Client: The target is a CSD domain-containing protein, with this sequence: MEKKREQKRRRGKVLFFDENLGSGILQPRGSKERIKFTYKDVIGESSFVILFEGEEVEFWYENRRIRVKRSGKI

The starting design is a 74-residue minibinder: SSPAAKEAADKAIVKQLKSSLKEYKAAKAAGKASAGKGGLTYESIMKEFWDDLIDLSDKHFKEAVSILKEIKAQ

Computed backbone of the complex, before any changes:
Amino acid sequence: MEKKREQKRRRGKVLFFDENLGSGILQPRGSKERIKFTYKDVIGESSFVILFEGEEVEFWYENRRIRVKRSGKI
Amino acid sequence: SSPAAKEAADKAIVKQLKSSLKEYKAAKAAGKASAGKGGLTYESIMKEFWDDLIDLSDKHFKEAVSILKEIKAQ
């Protein structure tokens, strides 16, 4: 029930992302959980945020807010 | 909240999405351009079903995402 440490980075993959809504769903590696996130949660900006389905990401929590970063793969 | 009730609820969500796809296709075929105000749009359908997607079984999640992709491709 307690939250994990805020700086522990975990791996996951994008199950769905819509660039028009700026919203997506990721799934942590080794888990069936689905986690919602928005474009505001994505770190490492370009001119706009686009993630692709199946793309690997790192995610973690800072001050109870999710942060998501692309793992650097195309 | 039994397994049978969960299955029925998931199926109902997928059925609702299939109905939304048919309605969206019919509107497009009739030449009704989305006005972006209160009409049936990909974005309105996504917003309606967003919270449901998290809780679907894996099977029904895959079906739902496939339907949403088809709506988006219209």

Consultant: Every structure and every effect on binding described here is computed rather than measured.

Client: What does V14→I/W50→F do to the binder?

Consultant: The modelled interaction gets stronger, and this variant becomes the working design. In helix 2, F50 covers the same target strand residues as the tryptophan: F16, S23, G24, I25 and K36. Position 14, in helix 1, has no lasting target contact either way. The smaller ring may fit better, though the pair cannot separate the replacements.

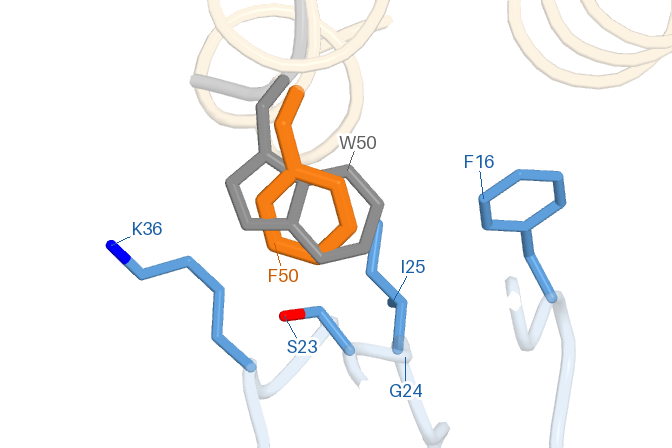
W50→F beside target F16, S23, G24, I25 and K36, with the old side chain gray, the new one orange and target residues blue. Here and below, any dashes link polar atoms that lie close in one sampled model; the description keeps to bonds found in a majority of the models.

Client: And M46→A, also in helix 2?

Consultant: It is predicted to be helpful and is carried forward. Methionine lies against target F16, D18 and L21, whereas alanine only grazes D18 and L21. However, binder L53 and L68 now reach F16, so removing bulk may let other side chains settle closer.

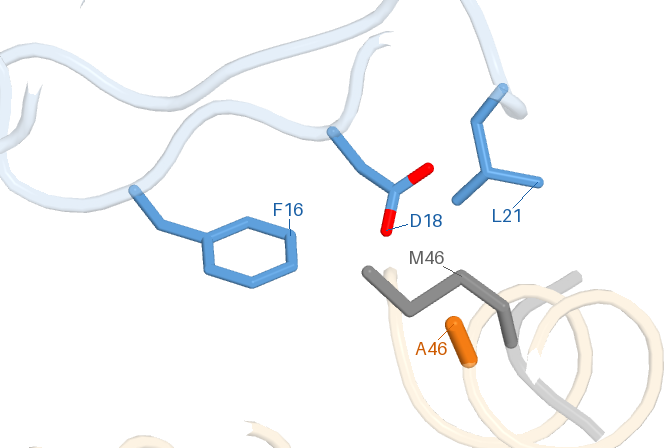
M46→A with target F16, D18 and L21.

Client: What happens with F61→W in helix 3?

Consultant: The modelled interaction gets weaker, so F61 stays. Tryptophan keeps the contacts with target L15 and R34 and adds F16 and I25, but binder K47 loses target L21 and binder L53 loses F16. The larger ring perhaps gains its reach at the expense of packing elsewhere.

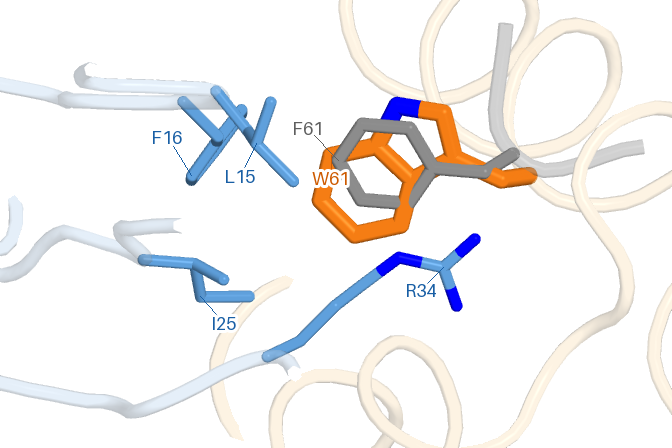
F61→W with target L15, F16, I25 and R34.

Client: How about Y42→F in helix 2?

Consultant: It is predicted to be harmless, with no clear gain, and the working design keeps Y42. The ring still rests against target D18, but without the hydroxyl its hydrogen bond disappears. Binder L53 and L68 also leave target F16. The hydrogen bond seems dispensable, possibly because water competes for it.

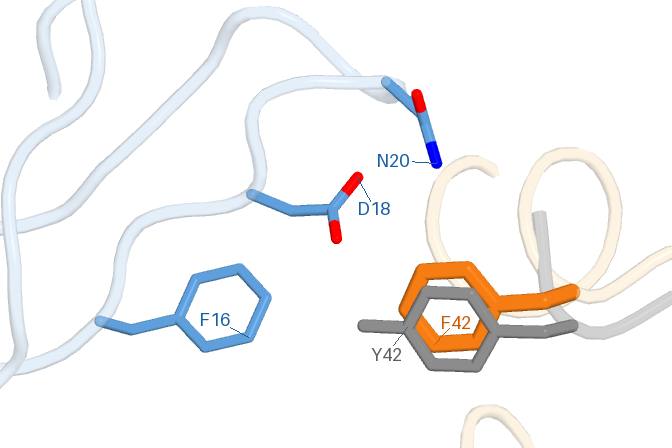
Y42→F near target F16, D18 and N20.

Client: What about K47→A/F61→W?

Consultant: This variant has a much weaker modelled interaction and is set aside. Shortening K47, in helix 2, nearly removes its contact with target L21. W61 spreads out as before, while binder L53, V65 and L68 all lose target F16. Since W61 alone costs less, the lysine replacement probably adds to the damage.

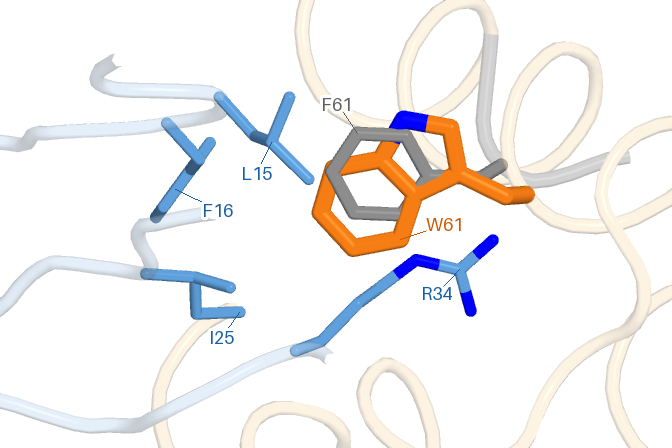
F61→W in the paired variant, with target L15, F16, I25 and R34.

Client: How does K37→S/F50→A/D52→S fare?

Consultant: The prediction is that it is very harmful. F50 sits against target F16, L21, S23, G24, I25 and K36, and alanine holds none of them. Binder K47, L53 and L68 lose contacts too. Loop position 37 and helix position 52 have no persistent target contact before or after, making the missing ring the likeliest cause.

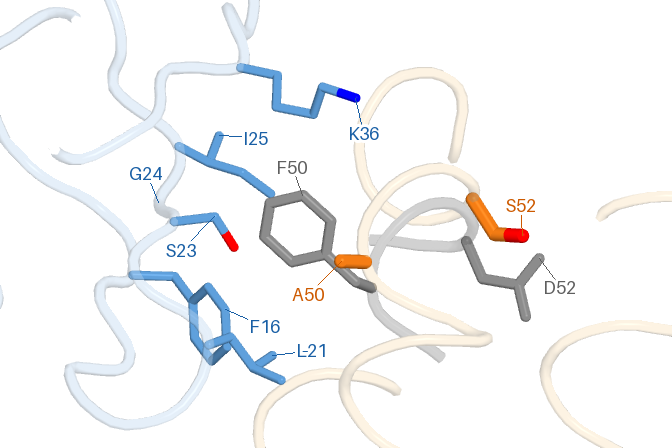
F50→A/D52→S with target F16, L21, S23, G24, I25 and K36.

Client: And F50→L/S57→A?

Consultant: The modelled interaction gets much weaker. The variant cannot be placed reliably on the target, so its contacts are unknown. In the working design, loop residue S57 only brushes target R34 while F50 covers a broad patch. That suggests, without proving, that leucine is a poor substitute for the ring.

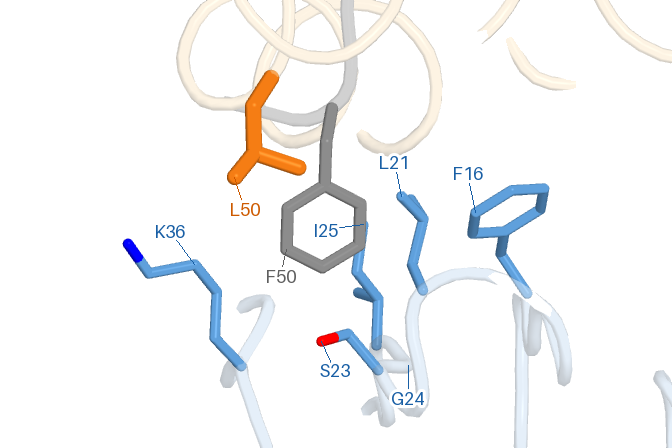
F50→L laid onto the working design's pose, with target F16, L21, S23, G24, I25 and K36.

Client: What does I54→F/D55→Y do at the end of helix 2?

Consultant: It is predicted to be harmful and is dropped. F54 keeps the backbone hydrogen bond to target R34 and the contact with K36, but trades I25 for packing against R34 and I35. Binder L53 also loses I25, and position 55 merely skims R34 either way. Uncovering the hydrophobic I25 may be the cost.

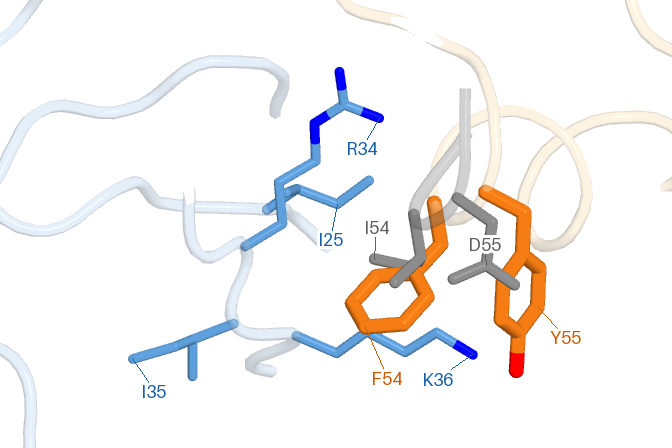
I54→F/D55→Y with target I25, R34, I35 and K36.

Client: What comes of F50→L/L68→M/K69→I?

Consultant: A much weaker modelled interaction. L50 retains target F16, I25 and K36 but misses L21, S23 and G24. In helix 3, M68 still meets target F16, while I69 gives up the salt bridge to target E53. Both the reduced coverage and the lost charge pair could contribute.

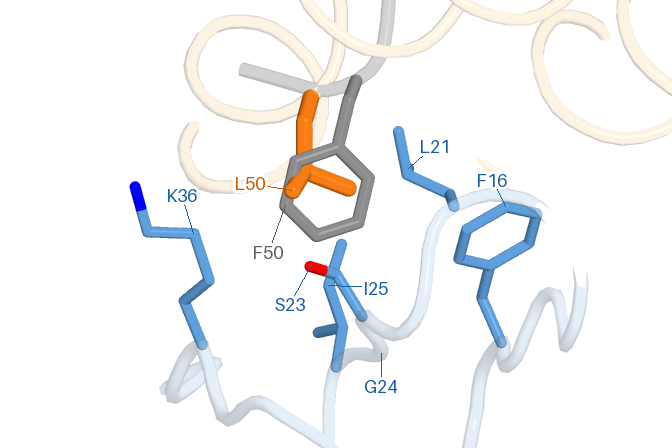
F50→L with target F16, L21, S23, G24, I25 and K36.

Client: And Y42→F/I54→P/K69→H?

Consultant: The modelled interaction gets stronger, and all three replacements enter the working design. P54 keeps target I25, K36 and the backbone hydrogen bond to R34, and now also nestles against R34. H69 hydrogen-bonds to target E53 in place of the salt bridge, and F42 touches target D18 without its hydrogen bond. Binder L53 loses target F16 and its own backbone bond to R34. Since Y42→F alone is neutral, proline's compact ring or the histidine may supply the gain, but neither is isolated.

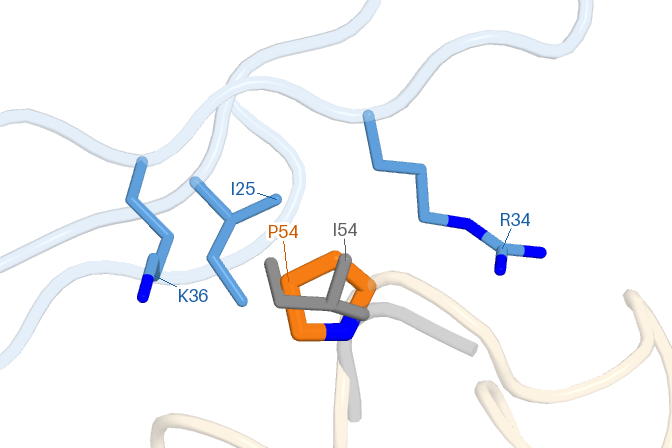
I54→P with target I25, R34 and K36.

Client: From there, what does F50→S/L56→A/F61→D do?

Consultant: It is predicted to be very harmful, and no dependable arrangement of the complex emerges. The variant removes both the F50 ring and the F61 ring, which lies against target L15, I25 and R34. Small polar residues presumably cannot cover these surfaces. Loop residue L56 has a backbone hydrogen bond to R34, which alanine could in principle keep.

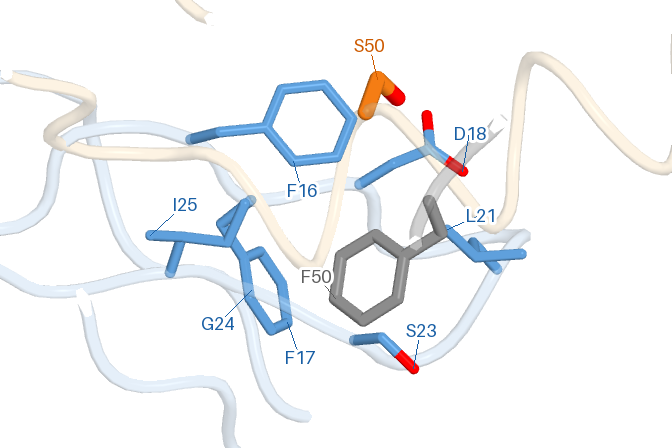
F50→S laid onto the working design's pose, with target F16, F17, D18, L21, S23, G24 and I25.

Client: What about F50→W/L53→W?

Consultant: The modelled interaction weakens greatly. W50 covers most of the phenylalanine's patch but misses target L21, which binder A46 picks up. W53, in helix 2, touches target I25 as leucine does. Binder P54 loses I25, and binder E43 loses its hydrogen bond and contact with target N20, suggesting that the bulky rings unseat the helix.

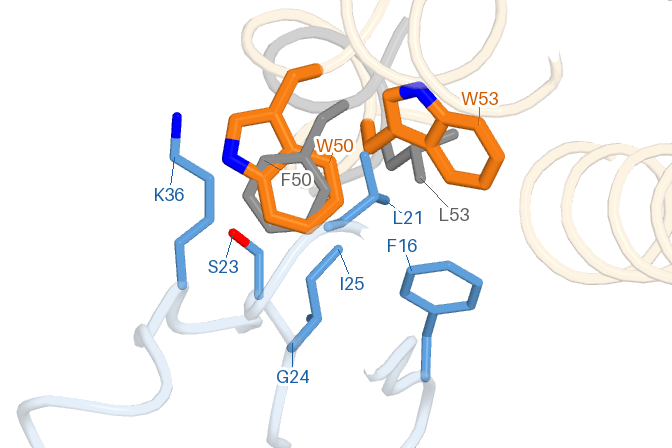
F50→W/L53→W with target F16, L21, S23, G24, I25 and K36.

Client: And F42→Y/F50→W, restoring two starting residues?

Consultant: That is predicted to be harmful, so both phenylalanines stay. Y42 regains its hydrogen bond to target D18, but W50 misses target L21, and binder P54 no longer packs against target I25 and R34. Together with the first variant, this points to phenylalanine fitting position 50 better.

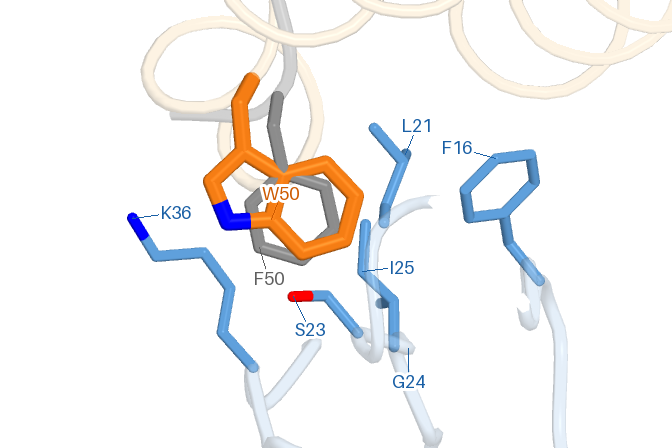
F50→W with target F16, L21, S23, G24, I25 and K36.

Client: What does F50→S do by itself?

Consultant: It makes the modelled interaction much weaker. Of the whole patch under the ring, serine only grazes target K36, and binder E43 loses its hydrogen bond to target N20. This single replacement isolates the importance of F50, probably as a broad, flat hydrophobic cover for the strands.

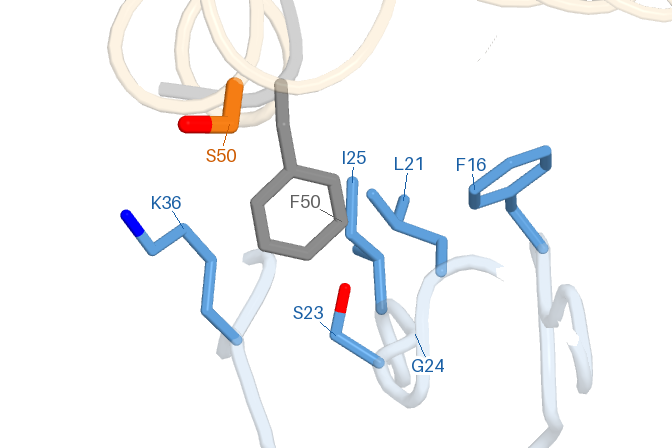
F50→S with target F16, L21, S23, G24, I25 and K36.

Client: How does D51→E/L53→Y turn out?

Consultant: This helix 2 pair is predicted to be very harmful. Glutamate keeps the negative charge yet loses the salt bridge to target K36, so geometry may matter as much as charge. Y53 keeps target I25 and adds R34, but binder P54 loses I25 and binder E43 loses target N20. Either replacement could be responsible.

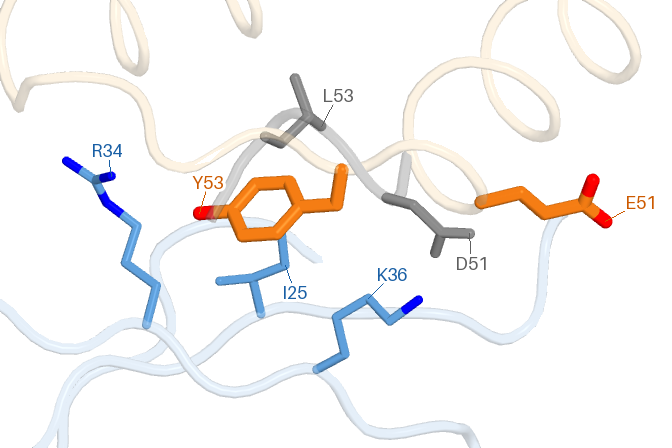
D51→E/L53→Y with target I25, R34 and K36, the old binder laid onto the new pose.

Client: And L53→Y/F61→Y/L68→Y?

Consultant: The modelled interaction gets much weaker, with no trustworthy placement from which to read contacts. The original side chains meet the target's hydrophobic L15, F16 and I25. Tyrosines add bulk and hydroxyls, which may be hard to accommodate there.

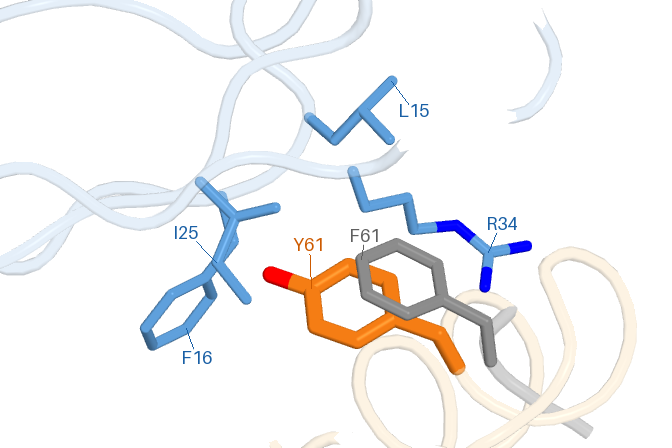
F61→Y laid onto the working design's pose, with target L15, F16, I25 and R34.

Client: What happens with E43→A/F50→W/P54→A?

Consultant: Together they are predicted to be very harmful. A43 still touches target N20 but loses the hydrogen bond. A54 keeps target K36 and the backbone bond to R34, but loses proline's packing against I25 and R34. W50 reaches the same residues as phenylalanine here, though perhaps less snugly. The blame cannot be divided among them.

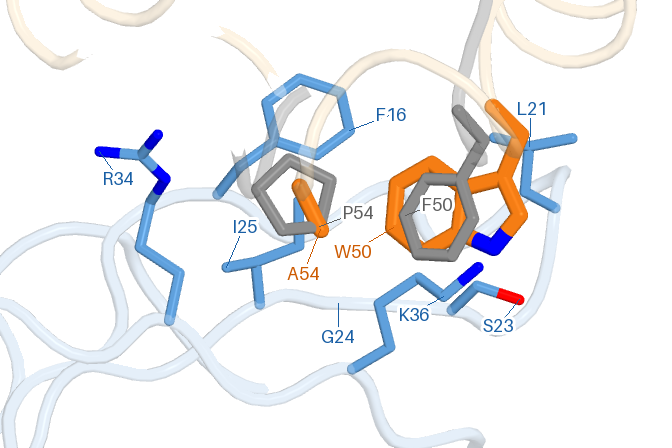
F50→W/P54→A with target F16, L21, S23, G24, I25, R34 and K36.

Client: What about K72→G in helix 3?

Consultant: The modelled interaction gets weaker, and K72 stays. Lysine forms salt bridges with target D18 and E19, while glycine makes no lasting contact. Losing a positive partner for this acidic pair is the likely reason, and glycine may also loosen the helix.

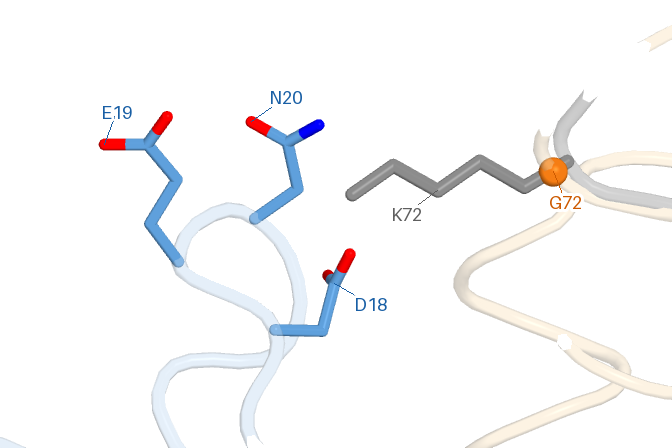
K72→G near target D18, E19 and N20.

Client: And L68→H?

Consultant: It is predicted to be very harmful. Histidine keeps target F16 and adds a hydrogen bond to D18, but binder K72 loses its salt bridge to D18. Binder E43 and P54 also lose contacts, although F42 and L53 gain some. A polar ring may suit F16 poorly and compete with the lysine.

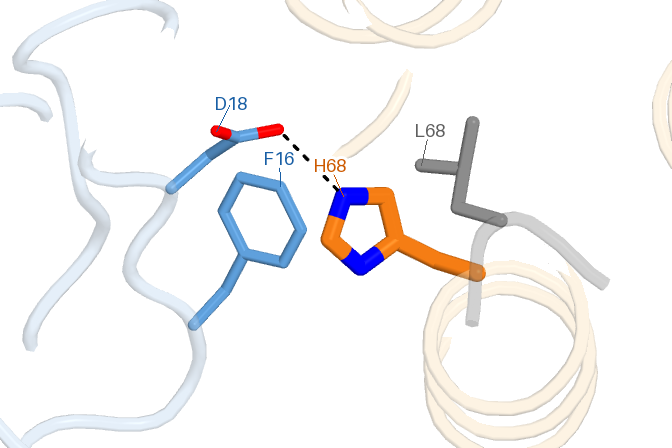
L68→H with target F16 and D18.

Client: Which design is best overall?

Consultant: The one carrying V14→I/Y42→F/M46→A/W50→F/I54→P/K69→H. Its modelled interaction is much stronger than the starting design's, and its interface is predicted with confidence. The sequence is: SSPAAKEAADKAIIKQLKSSLKEYKAAKAAGKASAGKGGLTFESIAKEFFDDLPDLSDKHFKEAVSILHEIKAQ

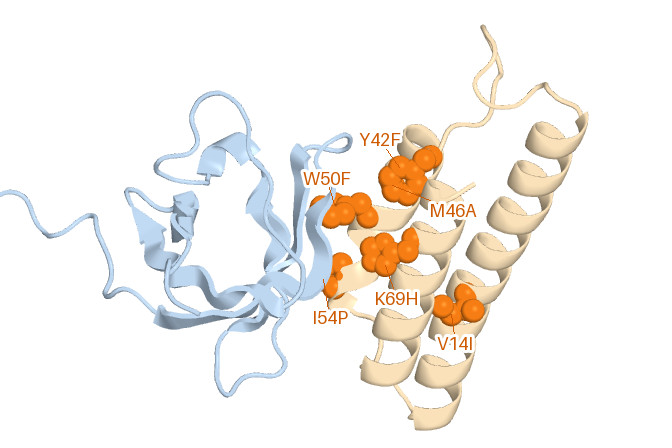
The final complex, with the target pale blue, the binder pale orange and side chains that differ from the start as orange spheres.

Client: What does this target want from a binder?

Consultant: The predictions favor closely fitted hydrophobic side chains over its strands. The clearest is binder F50, covering target F16, L21, S23, G24, I25 and K36. Around it, binder L53 and P54 meet I25, F61 meets L15, I25 and R34, and V65 and L68 meet F16. Alanine is favored over methionine at 46.

The favored design surrounds this core with polar partners: binder D51 for target K36, D58 for K32 and R34, K72 for D18 and E19, E43 for N20 and H69 for E53. Positions 54 and 56 add backbone hydrogen bonds to R34. Of these partners, only K72 is tested alone.

The predictions argue against small residues or tryptophan at 50, tryptophan at 61, histidine at 68 and glycine at 72. Less certainly, because those replacements come in combinations, they also argue against leucine at 50, glutamate at 51 and aromatic rings at 53 or 54.